Researcher: The target is a GIY-YIG nuclease family protein from Cytophagales, and the binder is an antibody Fv, numbered sequentially along each chain.
Target sequence: MPCRVGITTDPAKRKSYWESQVIGLKNWKILASYNAKSKALEHEKRYAERYGCKLSLGGVDGKGSWSVYRFEYLRTKPEKKPKS
Starting heavy and light variable domains: VH: QVQLVQSGAEVKKPGSSVKVSCKASGGLSEDSIISWVRQAPGQGLEWMGWIMLFLGLTNYAQKFQGRVIITADESSNTAYMELNSLKSEDTAVYYCAKLNYRIDPSSSYSIPTPFDIWGQGTMVTVSS VL: DIVLTQTPLSLPVSLGDQASISCRSSQSLVNSSGLTTLHWYLQKPGQSPKLLIYKASNRASGVPDRFSGSGSGTDFTLKISRVEAEDLGVYFCSQNLFLPPFTFGAGTKLELK

In silico complex, binder last:
Amino acid sequence: MPCRVGITTDPAKRKSYWESQVIGLKNWKILASYNAKSKALEHEKRYAERYGCKLSLGGVDGKGSWSVYRFEYLRTKPEKKPKS
Amino acid sequence: QVQLVQSGAEVKKPGSSVKVSCKASGGLSEDSIISWVRQAPGQGLEWMGWIMLFLGLTNYAQKFQGRVIITADESSNTAYMELNSLKSEDTAVYYCAKLNYRIDPSSSYSIPTPFDIWGQGTMVTVSS
Amino acid sequence: DIVLTQTPLSLPVSLGDQASISCRSSQSLVNSSGLTTLHWYLQKPGQSPKLLIYKASNRASGVPDRFSGSGSGTDFTLKISRVEAEDLGVYFCSQNLFLPPFTFGAGTKLELK
């Protein structure tokens, strides 16, 4: 299954975002929490390289601790769906 | 169940290095972390650093940054801790211990476990 | 850094006594998921530490129910309702709010009078 990895300062809000963007989201996990964004970015990169997960672009300049998250999904929802 | 078995006791001279091994028997998962914790005689527990075995990602306590190197061999489920430039103050029992990122994989949010599996410890004595 | 302060450092008891050990954190140990990241270990003489209580109040597998943990936020307590000889040793509190650092209290030695 395809997977994504990303970082966030608000895991609950970020999970809700991805639930709205993908179909079949499962195995949402917080892999670690860091006090430094650079440590979270390193973890995200290593995870993506190891498991072939897509990086989650976005999420700039948050306050607080930085969580690294990952999830699996069936597919991304199209930006516009054809009407039947 | 996972078990952690460490290499045997070592006696070292000041200025030398030591490398302690920690072999996991049984299955490690992709979210397993191997940590190194030491205990000087009559003292408390001091965290040194960890490795995410399958990622090769490490983090070191600031006190040990520059002197400790933690590595892993994924094919043998073995982590290693090397401590350089040994001093008499480094005389301690060195433990490896395992934690996982998650307690419940079905949860919306996972939290790391406590150190639930510990190795037997490796005594390292540094004396002239 | 998160400092854990244990009191007392030494706790002399008679067998059958109730024992109480305190751990105070320099900051809240409730993580972003609302879960408490304070744990207790027992180290018996000549042995590795063993997990006793996790997430402040949950007994690890095989731990007798005479052990109980309580507390929230910054103040935590471990109680032993009736001390037995196999309970003697050093008790450590520990926190893993972030990955890293991990920190430990200095320990409380439970010993016979």
């Amino acid at each position: 299954m395809p997977c994504r990895v990303g970082i966030t300062t608000d895991p609950a809000k970020r999970k809700s975002y991805w639930e709205s963007q993908v179909i079949g989201l499962k195995n949402w996990k917080i892999l670690a929490s860091y006090n430094a964004k650079s440590k979270a970015l390193e973890h995200e990169k290593r995870y993506a390289e190891r498991y072939g997960c897509k990086l989650s672009l976005g999420g700039v300049d948050g306050k607080g601790s930085w969580s690294v998250y990952r999830f699996e999904y069936l597919r991304t929802k199209p930006e516009k769906k054809p009407k039947s | 169940q996972v078990q952690l078995v460490q290499s045997g006791a070592e006696v070292k001279k000041p200025g030398s290095s030591v490398k302690v091994s920690c072999k996991a028997s049984g299955g490690l998962s992709e979210d397993s972390i191997i940590s190194w914790v030491r205990q000087a005689p009559g003292q408390g527990l001091e965290w040194m650093g960890w490795i995410m075995l399958f990622l090769g990602l490490t983090n070191y306590a600031q006190k040990f940054q520059g002197r400790v190197i933690i590595t892993a061999d994924e094919s043998s489920n073995t982590a290693y801790m090397e401590l350089n430039s040994l001093k008499s103050e480094d005389t301690a029992v060195y433990y490896c211990a395992k934690l996982n990122y998650r307690i419940d994989p079905s949860s919306s949010y996972s939290i790391p476990t406590p150190f639930d599996i510990w190795g037997q410890g490796t005594m390292v004595t540094v004396s002239s | 850094d998160i400092v854990l302060t244990q009191t007392p450092l030494s706790l002399p008891v008679s067998l059958g006594d109730q024992a109480s050990i305190s751990c105070r954190s320099s900051q809240s140990l409730v993580n972003s998921s609302g879960l408490t990241t304070l744990h207790w270990y027992l180290q018996k003489p000549g042995q590795s530490p063993k997990l006793l209580i996790y997430k402040a109040s949950n007994r690890a597998s095989g731990v007798p129910d005479r052990f109980s943990g309580s507390g929230s936020g910054t103040d935590f307590t471990l109680k032993i309702s009736r001390v037995e000889a196999e309970d003697l040793g050093v008790y450590f509190c520990s926190q893993n709010l972030f990955l890293p650092p991990f920190t430990f209290g200095a320990g409380t030695k439970l010993e016979l009078k």
All the structures discussed here, and every rise, fall or tie in binding, are computed estimates, not laboratory measurements.

Researcher: The first round has one substitution, heavy S107L. Ser107 sits in CDR-H3 and has no steady contact with the target. Would S107L disrupt predicted binding?

Modeller: No, predicted binding looks undisturbed, and the starting design stays the incumbent. Leu107 finds no steady contact either. Probably the swap from small and polar to larger and greasy matters little because neither side chain meets the target.

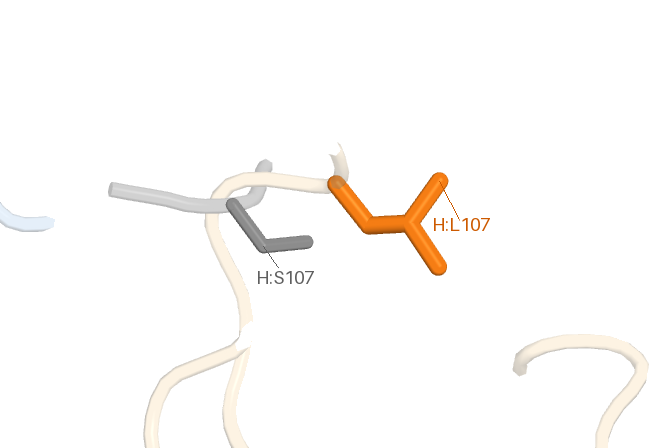
Heavy S107L, with the old side chain in gray and the new one in orange; no target residue, which would be blue, is close enough to be drawn. Each close-up shows one of several predicted models, with close polar atoms joined by dashes; the text goes by what most predictions agree on, which may be fewer bonds.

Researcher: Next is heavy L57W / light S32D. Heavy Leu57, in CDR-H2, packs against the target's Glu42 and His43. Light Ser32, in CDR-L1, just grazes the target's Ser67. Is it correct to say that this variant outperforms the incumbent in predicted binding?

Modeller: Incorrect; it is predicted to underperform, by a plain margin, so neither substitution is kept. Yet the new side chains touch more. Trp57 reaches the target's Tyr34, Lys39, Glu42, His43 and Arg46, and light Asp32 hydrogen-bonds to Ser65. Elsewhere, heavy Gly56 loses its backbone hydrogen bond to Arg46, and light Leu99 loses its packing against Ala32. The bulk of tryptophan may disturb its neighbours, but with two substitutions made together the blame can't be assigned.

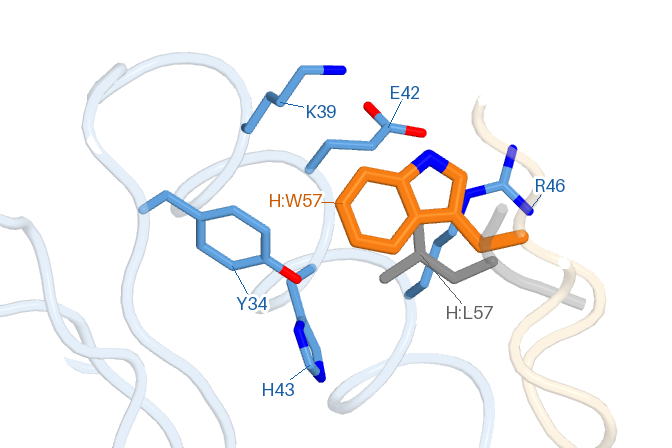
Heavy L57W beside the target's Tyr34, Lys39, Glu42, His43 and Arg46.

Researcher: Now heavy L55Q/Y101N. Leu55, in CDR-H2, packs against the target's Tyr47 and Arg50, while its backbone hydrogen-bonds to Arg46. Tyr101, in CDR-H3, packs against the target's Leu31. In a hypothetical where the incumbent acquires both, which direction would binding move?

Modeller: Downward, most likely, and by a large predicted margin. The incumbent stands. The model no longer settles on a trustworthy arrangement, so there are no new contacts to interpret. Both substitutions put a polar amide where a leucine or an aromatic ring had been packing, which is a plausible cause. How much each contributes is unknown.

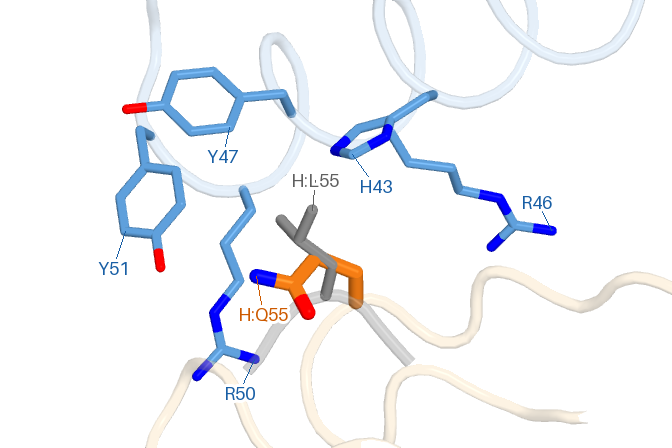
Heavy L55Q, with the target's His43, Arg46, Tyr47, Arg50 and Tyr51.

Researcher: On the light chain, P101D. Pro101 is in CDR-L3, with no steady contact to the target. If P101D were the only difference from the incumbent, would predicted binding remain the same?

Modeller: No, it would be expected to increase. The variant becomes the new incumbent, so Asp101 is carried forward. Asp101 itself only brushes the target's Asn35. Around it, light Leu99 gains a backbone-to-backbone hydrogen bond with Asn35, and heavy Asn59 now packs against Lys39. In exchange, Leu99 gives up Ala32 and light Pro100 gives up Tyr34. A charged side chain suits polar Asn35 better than proline does, but so slight a contact doesn't fully explain the gain.

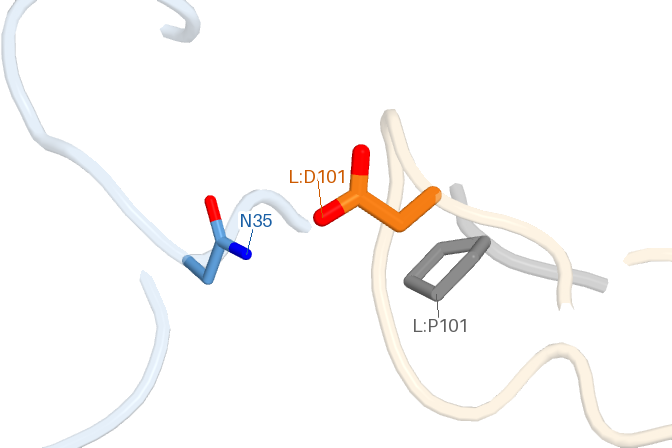
Light P101D next to the target's Asn35.

Researcher: Back to CDR-H3 with heavy I103L/S110G. Ile103 packs against the target's Lys29. The Ser110 side chain hydrogen-bonds to the backbone of the target's Ile30 and packs against that residue. Would this pair disrupt predicted binding?

Modeller: No, predicted binding looks undisturbed, and the incumbent stays as it was. Leu103 still packs against Lys29, as expected from a side chain of similar size and greasiness. Gly110, with no side chain, only grazes Ile30. Losing that hydrogen bond seems to cost little, unless one substitution is masking the other.

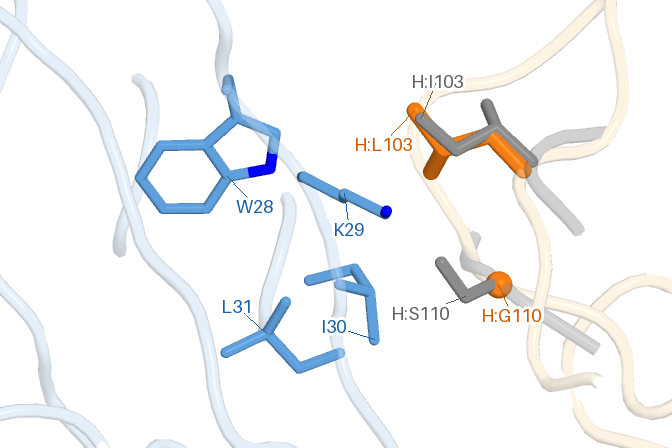
Heavy I103L/S110G, with the target's Trp28, Lys29, Ile30 and Leu31.

Researcher: Heavy Y109F is also in CDR-H3. In the incumbent, Tyr109 packs against the target's Pro11. Is it correct to say that the Y109F variant outperforms the incumbent?

Modeller: Incorrect; predicted performance is on par, so Tyr109 is retained. Phe109 packs against both Pro11 and Ile30 of the target, and heavy Glu30 picks up a hydrogen bond to Tyr47. Phenylalanine keeps the aromatic ring and drops only the hydroxyl, which was making no hydrogen bond to the target in the incumbent. That probably explains the tie.

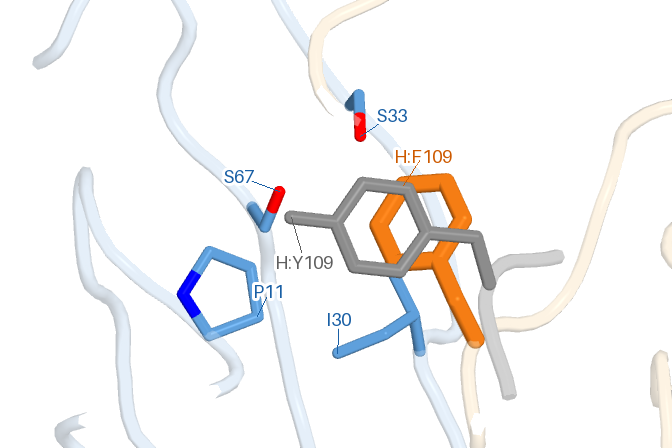
Heavy Y109F, with the target's Pro11, Ile30, Ser33 and Ser67.

Researcher: Heavy Ser110 again, this time as S110N. It still has the hydrogen bond to the backbone of the target's Ile30 and the packing against it. In a hypothetical where the incumbent acquires S110N, which direction would binding move?

Modeller: Probably nowhere; the prediction stays flat, and the incumbent is unchanged. Asn110 packs against Ile30 without the hydrogen bond, and heavy Asn59 loses its packing against Lys39. As with glycine here, the bond goes at no visible cost, so it is probably not a major contributor.

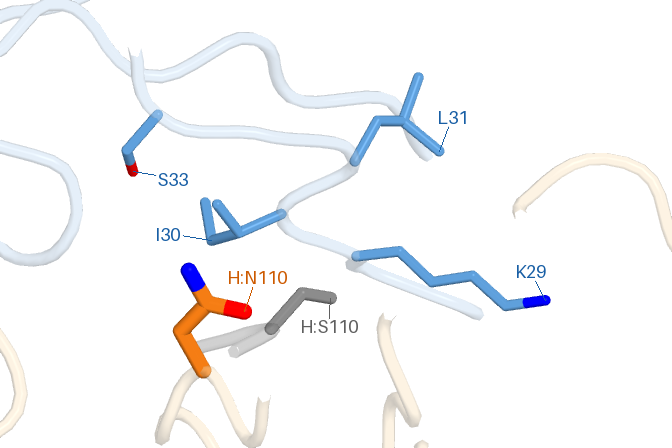
Heavy S110N, with the target's Lys29, Ile30, Leu31 and Ser33.

Researcher: Two CDR-H2 positions change in heavy M52S/L57A. Met52 packs against the target's His43, and Leu57 against Glu42, His43 and Arg46. If these were the only differences from the incumbent, would predicted binding remain the same?

Modeller: No, it would be expected to decrease, and by a lot. Both substitutions are dropped. No dependable arrangement comes out of the model, so the new contacts can't be described. Both changes strip nonpolar bulk from the surface facing His43, which likely weakens the packing, but the pair can't show which loss matters more.

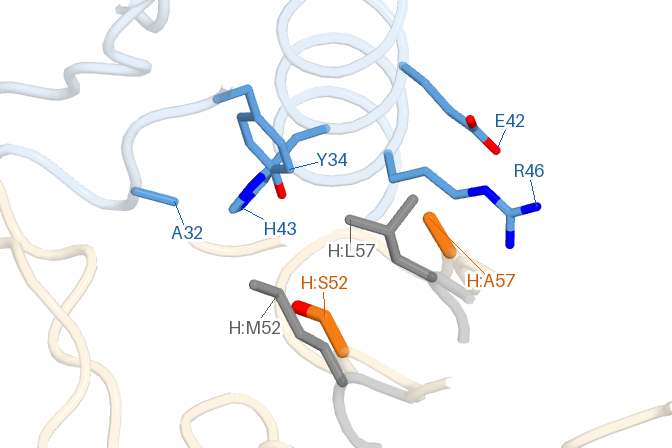
Heavy L57A/M52S laid onto the earlier design's pose, with the target's Ala32, Tyr34, Glu42, His43 and Arg46.

Researcher: Heavy Y101R, then. In the incumbent, Tyr101 of CDR-H3 packs against the target's Ala32. Would Y101R disrupt predicted binding?

Modeller: Yes, binding is predicted to be disrupted, plainly though not catastrophically, and Tyr101 stays. The Arg101 side chain does hydrogen-bond to the backbone of the target's Leu31. But the packing against Ala32 is gone, and heavy Glu30 loses its hydrogen bond to Tyr51. A positive charge is probably a poor match for the nonpolar side chains of Leu31 and Ala32, and the new bond doesn't make up for it.

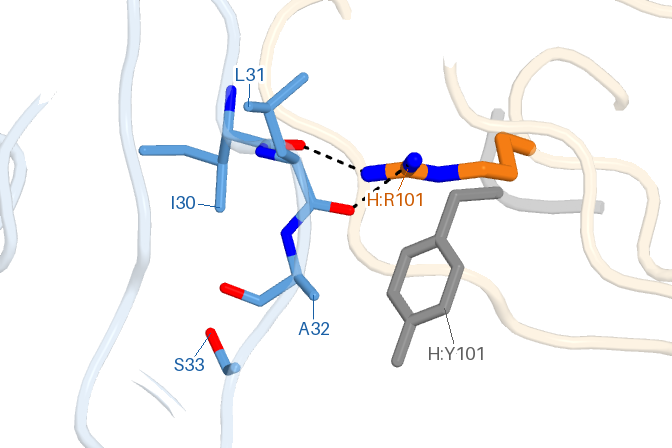
Heavy Y101R, with the target's Ile30, Leu31, Ala32 and Ser33.

Researcher: This round spans both chains: heavy L55N / light F98I. Leu55 packs against the target's Arg46 and Arg50 and keeps its backbone hydrogen bond to Arg46. Light Phe98, in CDR-L3, packs against Asn35 and Ser65. Is it correct to say that this variant outperforms the incumbent?

Modeller: Incorrect; it is predicted to underperform badly, and the incumbent stands. Again the model gives no reliable placement to read contacts from. Asparagine at 55 swaps nonpolar packing for a polar group, as glutamine did, and that may be the problem. Still, position 55 has changed only alongside another substitution, and isoleucine at light 98 can't be judged from this pair.

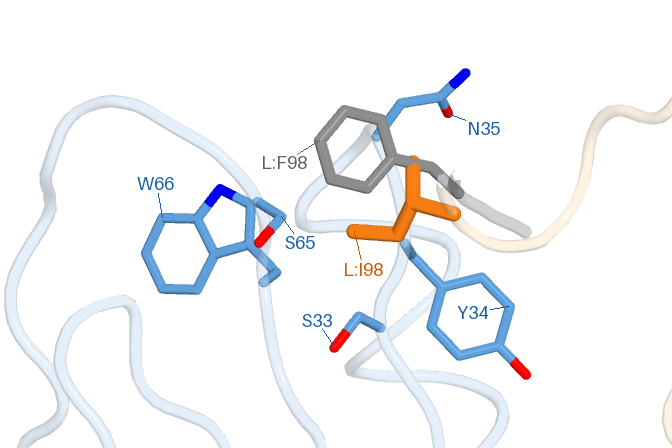
Light F98I laid onto the earlier design's pose, with the target's Ser33, Tyr34, Asn35, Ser65 and Trp66.

Researcher: Heavy I103Y comes next. Ile103 still packs against the target's Lys29. In a hypothetical where the incumbent acquires I103Y, which direction would binding move?

Modeller: Probably nowhere; predicted binding stays flat, and Ile103 is kept. Tyr103 skims the target's Trp28 and Lys29. The contact at this position seems to carry little weight, so adding an aromatic ring neither helps nor hurts much.

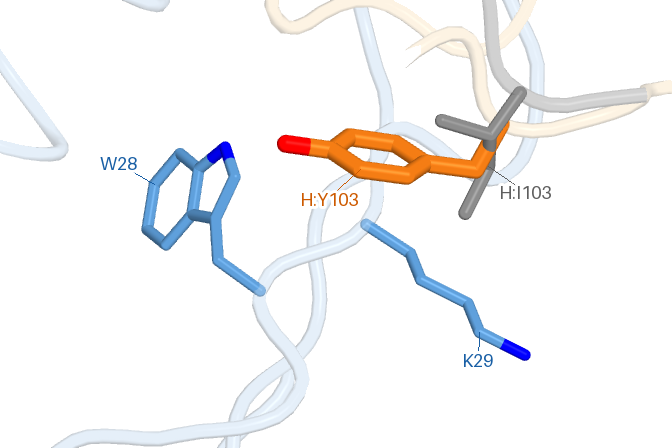
Heavy I103Y, with the target's Trp28 and Lys29.

Researcher: Light Phe98 returns, alone this time, as F98L. It packs against the target's Asn35 and Ser65. If F98L were the only difference from the incumbent, would predicted binding remain the same?

Modeller: No, it would be expected to increase, and Leu98 joins Asp101 in a new incumbent. Leu98 packs against the target's Ser33, Tyr34, Asn35 and Ser65, a wider footprint than phenylalanine had. Heavy Leu55 also gains contact with His43. The smaller, non-aromatic side chain probably fits this patch better.

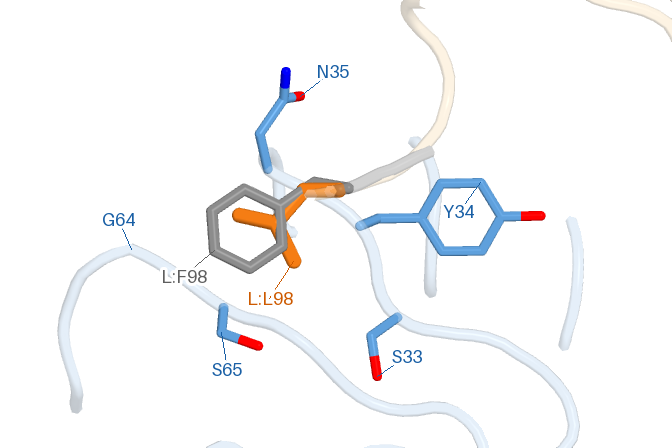
Light F98L, with the target's Ser33, Tyr34, Asn35, Gly64 and Ser65.

Researcher: Heavy Y101L/I103L changes two CDR-H3 positions seen before. Tyr101 now packs against the target's Leu31 and Ala32, and Ile103 against Lys29. Would the pair disrupt predicted binding?

Modeller: No, it is predicted to enhance binding, and both leucines enter the new incumbent. Oddly, their own contacts shrink: Leu101 only skims Leu31 and Ala32, and Leu103 has no steady contact. The gains are nearby, where heavy Arg102 packs against Leu31 and the backbone of heavy Pro105 hydrogen-bonds to Lys29. Perhaps the smaller Leu101 lets the loop resettle while staying nonpolar, but the two changes came together, so neither can claim the credit.

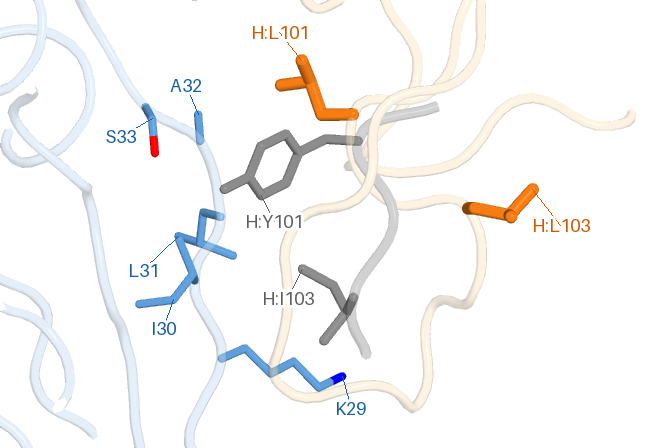
Heavy Y101L/I103L, with the target's Lys29, Ile30, Leu31, Ala32 and Ser33.

Researcher: Next, heavy L53P/S108N. Leu53, in CDR-H2, has no steady contact. Ser108, in CDR-H3, packs against the target's Trp28 and shares a backbone-to-backbone hydrogen bond with Ile30. Is it correct to say that this variant outperforms the incumbent?

Modeller: Incorrect; predicted performance is on par, and neither substitution is adopted. Pro53 remains out of contact, and Asn108 just grazes Ile30. Heavy Tyr109 and Ser110 take up contacts with Ile30, and Ser110 also meets Leu31. Meanwhile Arg102 loses Leu31, along with its uneasy closeness to the like-charged Lys29, and Pro105 loses its backbone bond to Lys29. These gains and losses may roughly cancel.

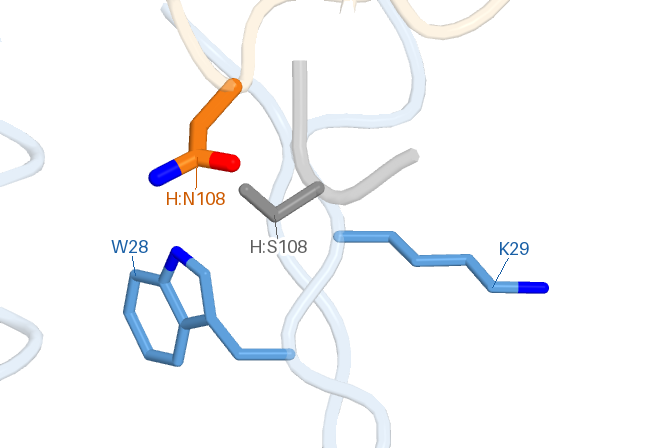
Heavy S108N, with the target's Trp28 and Lys29.

Researcher: Heavy Leu57 is now changed on its own, to glycine. It packs against the target's Glu42 and His43. In a hypothetical where the incumbent acquires L57G, which direction would binding move?

Modeller: Downward, most likely, by a plain predicted margin, so Leu57 stays. Gly57 barely reaches Arg46, and heavy Gly56 loses its backbone hydrogen bond to Arg46. Heavy Leu55 gains Tyr47, which isn't enough to compensate. With nothing else changed, this points to the leucine side chain itself: glycine has none to pack with.

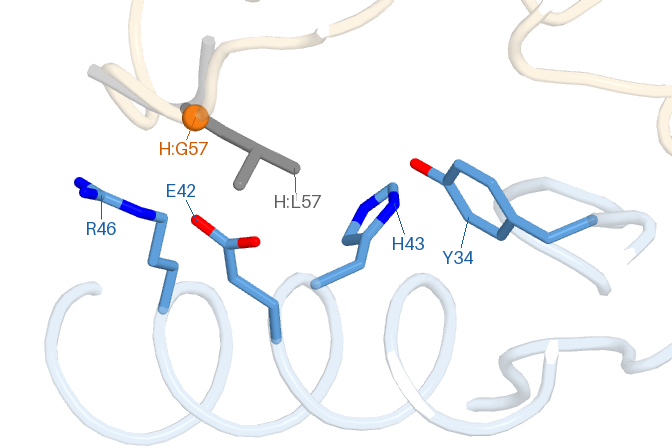
Heavy L57G, with the target's Tyr34, Glu42, His43 and Arg46.

Researcher: And heavy S32A, in CDR-H1, where Ser32 has no steady contact with the target? If that were the only difference from the incumbent, would predicted binding remain the same?

Modeller: Yes, it would be expected to remain the same, and the incumbent keeps Ser32. Ala32 makes no steady contact either, though heavy Arg102 loses its packing against Leu31. A small change away from the target probably has little to act on.

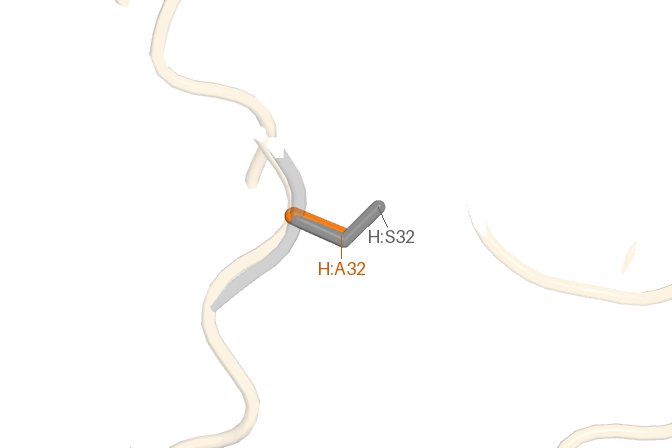
Heavy S32A; no target residue is close enough to be drawn.

Researcher: Which design finishes on top?

Modeller: The incumbent from the Y101L/I103L round. It carries light P101D, light F98L and heavy Y101L/I103L, and is predicted to bind far better than the starting design.
Final heavy and light variable domains: VH: QVQLVQSGAEVKKPGSSVKVSCKASGGLSEDSIISWVRQAPGQGLEWMGWIMLFLGLTNYAQKFQGRVIITADESSNTAYMELNSLKSEDTAVYYCAKLNLRLDPSSSYSIPTPFDIWGQGTMVTVSS VL: DIVLTQTPLSLPVSLGDQASISCRSSQSLVNSSGLTTLHWYLQKPGQSPKLLIYKASNRASGVPDRFSGSGSGTDFTLKISRVEAEDLGVYFCSQNLLLPDFTFGAGTKLELK

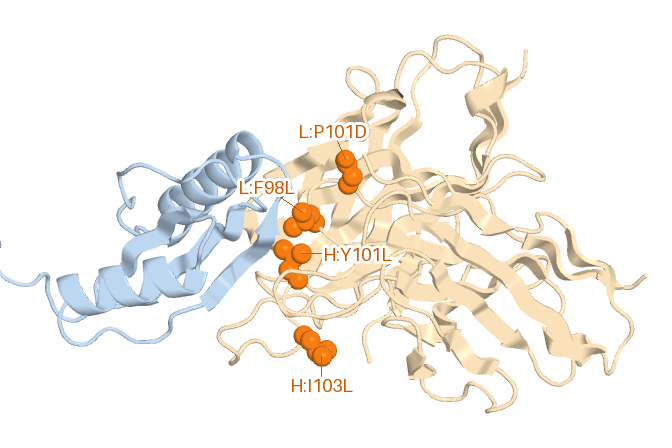
The whole final complex, with the target in pale blue, the binder in pale orange, and the side chains that differ from the start as orange spheres.

Researcher: So what does this target want from a binder?

Modeller: On its helical face, the predictions favor nonpolar side chains from CDR-H2. Heavy Leu57 is the best supported: glycine alone weakens predicted binding, and alanine and tryptophan both appear in losing pairs. Keep leucine at 55 too, since both polar replacements sat in pairs that collapsed, though neither was tested alone. Met52 packs against His43, but its own importance is unresolved. This face is also rich in positive charge, and heavy Glu74 pairs with Arg50 in a salt bridge, while Glu30 hydrogen-bonds to Tyr51. Both look worth keeping, though neither was varied.

Against the target's strands, heavy 101 should stay nonpolar or aromatic. Arginine there is predicted to hurt, and leucine came with a gain shared with I103L. Heavy 103 and 110 look tolerant, and 109 accepts phenylalanine as readily as tyrosine.

From the light chain, the predictions favor leucine over phenylalanine at 98 and aspartate over proline at 101. Leu99 adds backbone hydrogen bonds to Ser33 and Asn35.

Avoid trimming Leu57, putting polar groups at heavy 55, or placing a positive charge at heavy 101. And don't judge by contact alone: the tryptophan at 57 touched more of the target in a variant predicted to bind worse.